# Side-chain swaps in a minibinder against a Frankia CATRA-associated protein

## The starting design

The target was a CATRA-Associated Small Protein domain-containing protein from Frankia, or possibly one domain of it.

Target sequence: MHFGGGMIDEQIREEALDVLHSALDWETTPGIWSRVSRTLQSLQLAVDAEDSGAVKELTRVLEDLRLDSGRGNDAGKDSGTKATGVVRERLTDTIHKLGK

Starting binder sequence: SLSPEEERRAAQYRKIREFDAMYDRIFNLAKEVPDPEIQREIGDLLLELMDDFFDALDESVAEGEAIMERYRRRFEALMERARQ

The starting design, a helical minibinder of 84 residues, had no well-defined position on the target. All structures and effects on binding described here were computed, and none was measured. Each candidate was built from and compared with the parent, the best design up to that point.

## Positions on the first and second helices

The first candidate carried Asp24→Leu on binder helix 1, where no contacts could be assigned because the parent's placement was uncertain. It scored below the parent. Its own placement was equally unclear, so contacts did not explain the cost of trading a charge for a hydrophobic group.

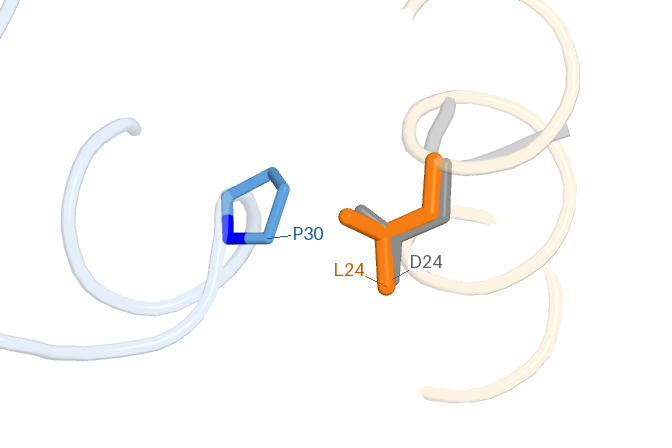
Asp24→Leu near target Pro30, with the old binder laid onto the new pose; in close-ups the old side chain is gray, the new one orange and target residues blue. Dashes in these pictures mark polar contacts in a single prediction; a bond that most other predictions lack is treated as absent in the text.

Leu47→Asn replaced a hydrophobic residue on helix 2, again with no known partners. Predicted affinity was far higher, and this candidate became the parent. The binder now had a defined pose, although Asn47 made no consistent contact with the target. The effect may have been indirect, perhaps through disfavoring competing placements.

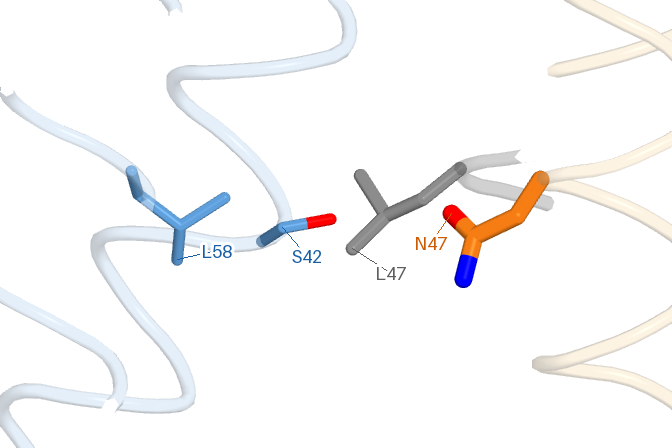
Leu47→Asn, with target Ser42 and Leu58.

## The surface facing target Pro30 to Leu45

Ile16→Val shortened a helix 1 side chain that grazed target Pro30, Gly31 and Ser34. The swap was expected to reduce affinity sharply. No reliable pose remained. Such light contacts hardly explained so large a loss, though valine's weaker preference for helices may have contributed.

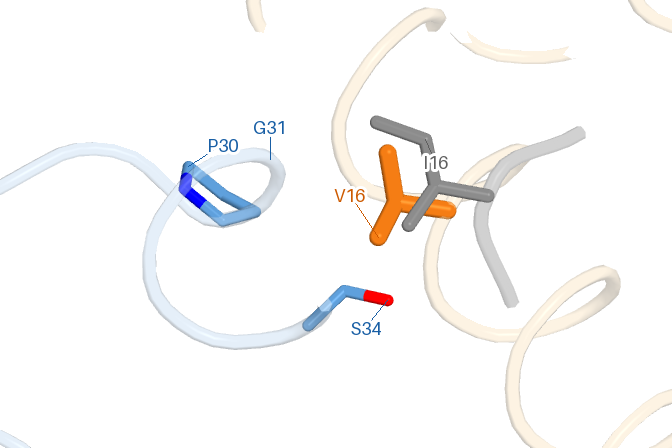
Ile16→Val, with target Pro30, Gly31 and Ser34.

Tyr23→Met removed a helix 1 ring that rested against target Arg38. This candidate scored below the parent. Met23 still lay against Arg38, but the binder shifted: its Phe27 reached target Gln44 and its Asn47 formed a hydrogen bond with target Ser42, while its Phe54 left target Gly31. A flat ring probably held the binder against the arginine better than a flexible chain did.

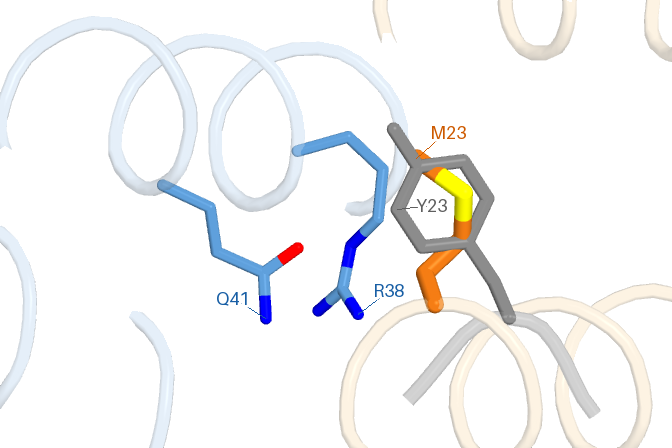
Tyr23→Met, with target Arg38 and Gln41.

Phe54→Trp enlarged a helix 2 residue that lay over target Gly31 and Arg35. Predicted affinity was much lower. The complex lost its defined arrangement, possibly because the larger ring did not fit the shallow surface at the glycine.

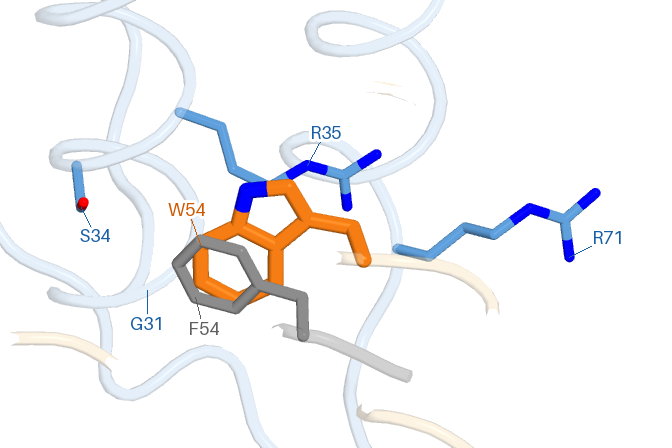
Phe54→Trp, with target Gly31, Ser34, Arg35 and Arg71.

Phe54→Asp put a small acid in place of the same ring over Gly31 and Arg35. It scored far below the parent. The pose was again uncertain, despite the possibility of pairing with the arginine. Together, the two swaps suggested that this spot needed a nonpolar surface of about phenylalanine's size.

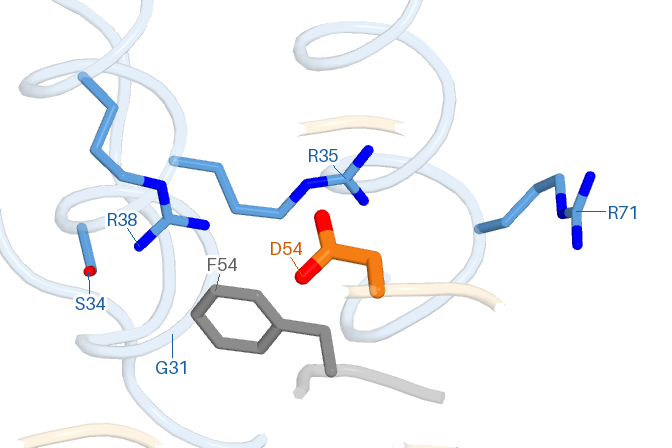
Phe54→Asp, with target Gly31, Ser34, Arg35, Arg38 and Arg71.

Ile16→Val + Phe19→Leu + Asp24→His altered three helix 1 positions. Ile16 skirted target Pro30, Gly31 and Ser34, Phe19 brushed Ser34, and Asp24 formed salt bridges with Arg38 and Arg90 and a hydrogen bond with Gln41. A large reduction in affinity was predicted. The binder could not be placed reliably. Losing the acid plausibly hurt, but Val16 had been very costly alone, so the share of the other swaps was unknown.

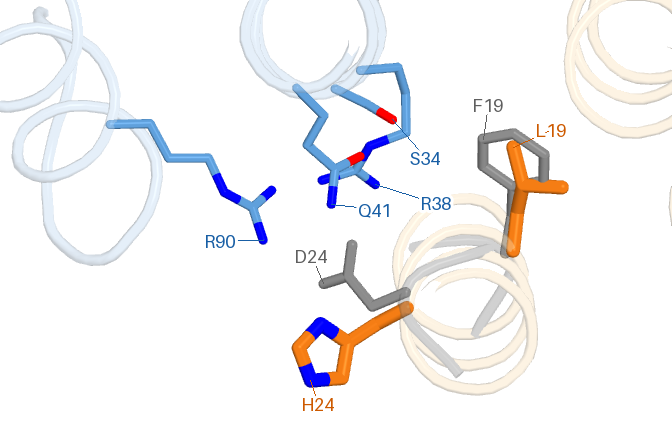
Asp24→His and Phe19→Leu, laid onto the parent's pose, with target Ser34, Arg38, Gln41 and Arg90.

Tyr23→Leu + Phe27→Arg + Met50→Tyr spanned both helices. In the parent, Tyr23 leaned on target Arg38, Phe27 covered Gln41 and Leu45, and Met50 lay along Arg35 and Arg38. The combination scored far below the parent. It had no settled pose. Reshaped packing and an added positive charge near an arginine-rich surface were both possible causes, but could not be separated.

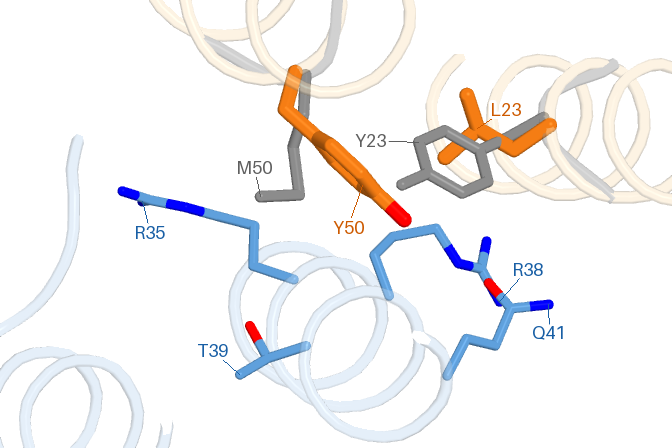
Met50→Tyr and Tyr23→Leu, laid onto the parent's pose, with target Arg35, Arg38, Thr39 and Gln41.

## Around binder Phe27 and target Ser42

Ile26→Arg + Leu29→Gln + Asn47→Leu changed two helix 1 residues and restored the original residue on helix 2. None of the outgoing side chains touched the target consistently. Predicted affinity was much higher, and all three swaps were carried forward. Binder Leu47 and Phe27 now both packed against target Ser42, while Arg26 and Gln29 had no regular partner on the target.

Asparagine was therefore not required at position 47. The new parent differed from the starting design only at positions 26 and 29, so that pair accounted for its advantage over the start. Making those sites polar may have removed a competing hydrophobic patch or adjusted how the helices packed.

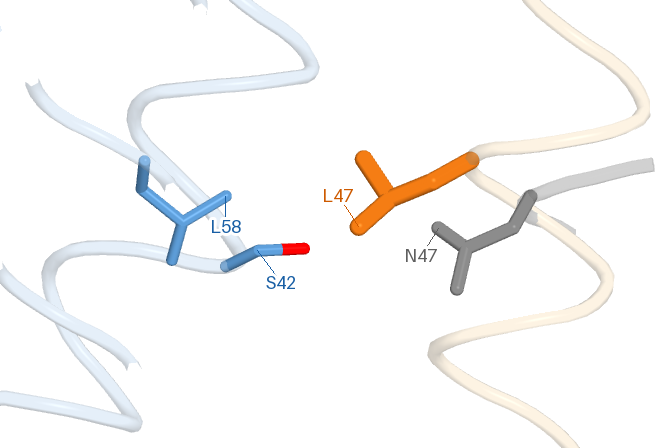
Asn47→Leu, with target Ser42 and Leu58.

Phe27→Ser took away the ring that spanned target Gln41, Ser42 and Leu45. Affinity was expected to fall steeply. No dependable pose was found, probably because a small polar side chain left that patch uncovered.

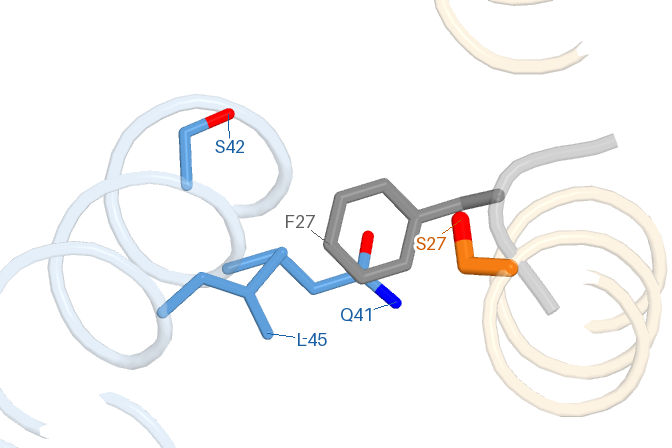
Phe27→Ser, with target Gln41, Ser42 and Leu45.

Phe27→Val put a short hydrophobic group at the same position, opposite Gln41, Ser42 and Leu45. The candidate scored far below the parent. Its placement was unresolved too. With the serine result, this suggested that the ring's reach and breadth mattered, and that being nonpolar was not enough.

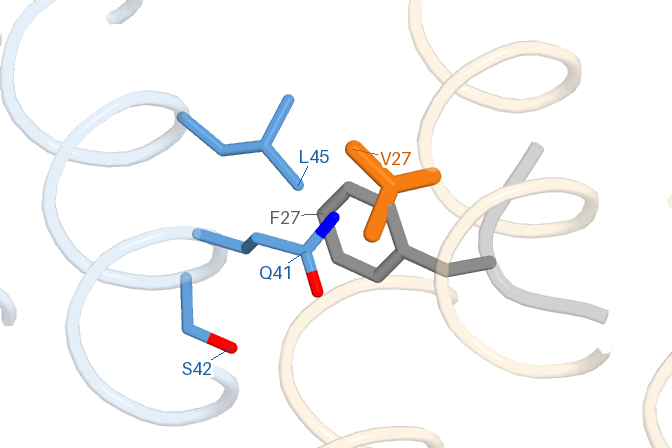
Phe27→Val, with target Gln41, Ser42 and Leu45.

## Near target Ser34, Arg35 and Arg38

Phe19→Leu, now made alone, replaced a ring in marginal contact with target Ser34 and Arg38. Predicted affinity was far lower. The binder no longer settled in a clear position. The faint contacts did not account for this, and Phe19 may instead have supported the binder's fold or neighboring interface residues.

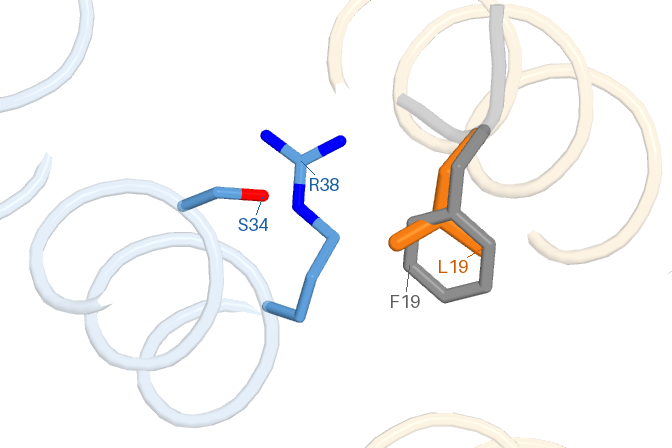
Phe19→Leu, with target Ser34 and Arg38.

Leu49→Phe + Met50→Gln + Asp58→Glu lay entirely on helix 2. Leu49 had no lasting target contact, Met50 packed along target Arg35 and Arg38, and Asp58 just reached target Asn73. The set was expected to reduce affinity greatly. The pose became uncertain. Replacing methionine with a polar amide was a plausible cause, although the other swaps could not be excluded.

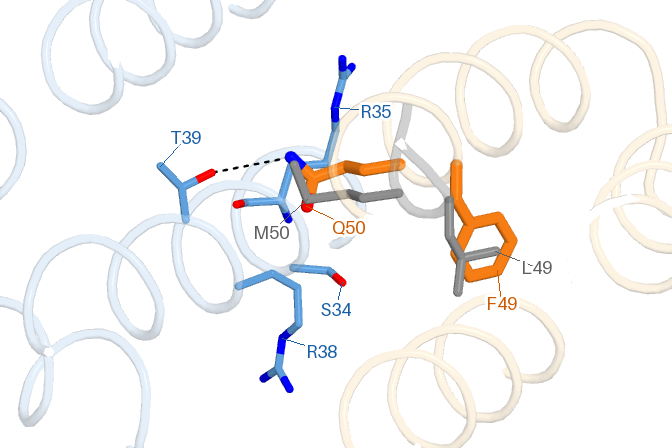
Met50→Gln and Leu49→Phe, with target Ser34, Arg35, Arg38 and Thr39.

Asp24→Glu lengthened the acid that, in this parent, formed a salt bridge with target Arg38 and a hydrogen bond with Gln41. Predicted affinity was essentially unchanged, and Asp24 was retained. Glu24 kept both interactions and added a salt bridge with target Arg90. The shared charge apparently mattered more than the length, and the extra bridge brought no evident benefit.

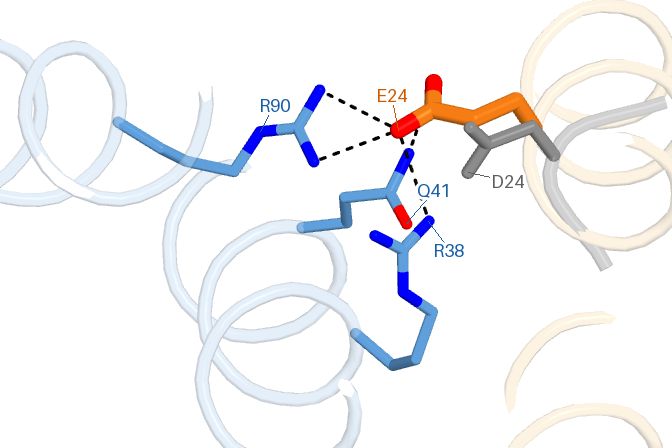
Asp24→Glu, with target Arg38, Gln41 and Arg90.

## Helix 1 positions flanking Phe27

Asn28→Asp added a negative charge at a site with no persistent target contact. The candidate scored above the parent and replaced it. Asp28 had no steady target partner either, but binder Lys31 now packed against target Leu45. The acid may have helped orient that lysine, one helical turn away, or complemented the positive charge of the target site from a distance.

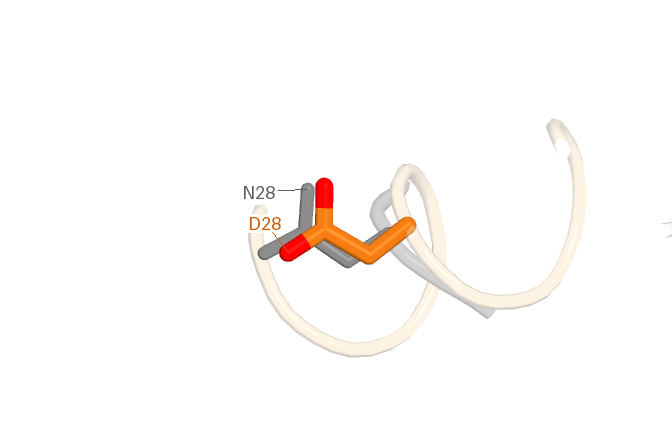
Asn28→Asp, with no target residue close enough to be drawn.

Arg26→Tyr introduced a ring in place of a charged residue that did not regularly touch the target. Predicted affinity was much lower. Tyr26 made no consistent contact, yet interactions elsewhere disappeared: binder Phe27 with target Ser42, Lys31 with Leu45, and the salt bridge from Asp51 to Arg35. Position 26 thus seemed to influence how the binder sat, with arginine suiting it better than the less polar tyrosine.

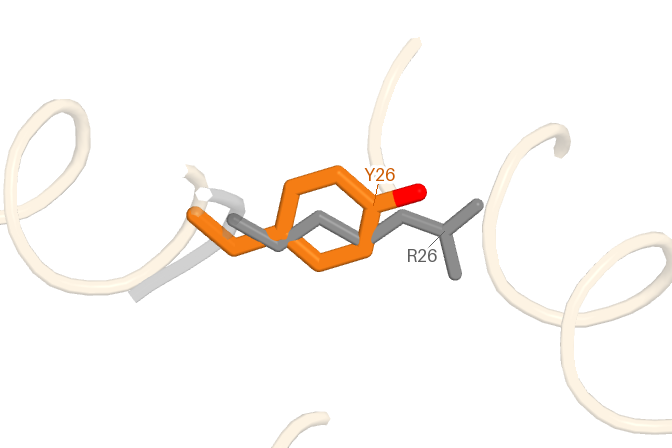
Arg26→Tyr, with no target residue close enough to be drawn.

## The resulting interface

The best design carried Ile26→Arg + Asn28→Asp + Leu29→Gln relative to the start, with Leu47 restored. It scored far above the starting design, and its interface was predicted with confidence.

Final binder sequence: SLSPEEERRAAQYRKIREFDAMYDRRFDQAKEVPDPEIQREIGDLLLELMDDFFDALDESVAEGEAIMERYRRRFEALMERARQ

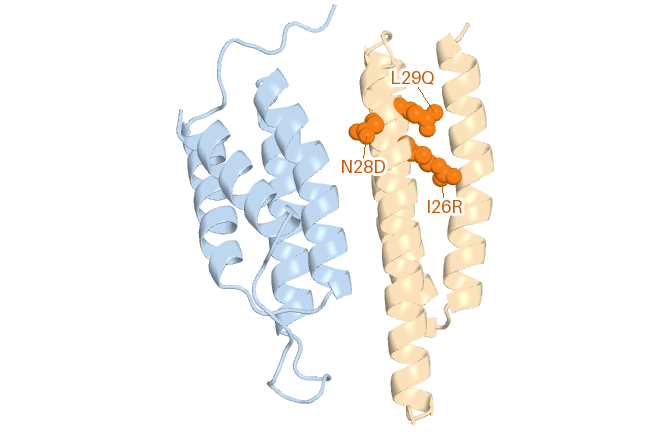
The final complex, with the target pale blue, the binder pale orange and side chains that differ from the start as orange spheres.

The predictions favored a binder that laid two helices across the target's helical surface from Pro30 to Leu45, combining broad nonpolar side chains with acids. Binder Phe27 covered target Gln41, Ser42 and Leu45, and Phe54 covered Gly31 and Arg35. Tyr23 packed on Arg38, and Met50 on both arginines. At the ends of the site, binder Tyr13 met target Pro30 and Lys31 met Leu45.

The acids addressed the same arginines. Binder Asp20 paired with target Arg38 and hydrogen-bonded to Ser34, Asp51 paired with Arg35, and either aspartate or glutamate at position 24 engaged Arg38 and Gln41. Tyr13, Asp20, Lys31 and Asp51 were never swapped, and Met50 only in combinations, so their importance was inferred from contacts.

The predictions argued against shrinking Phe27, enlarging or charging Phe54, replacing Tyr23 with methionine, or trimming Ile16 or Phe19, however light their contacts appeared. Just outside the interface they favored the charged and polar set of Arg26, Asp28 and Gln29, and disfavored tyrosine at position 26.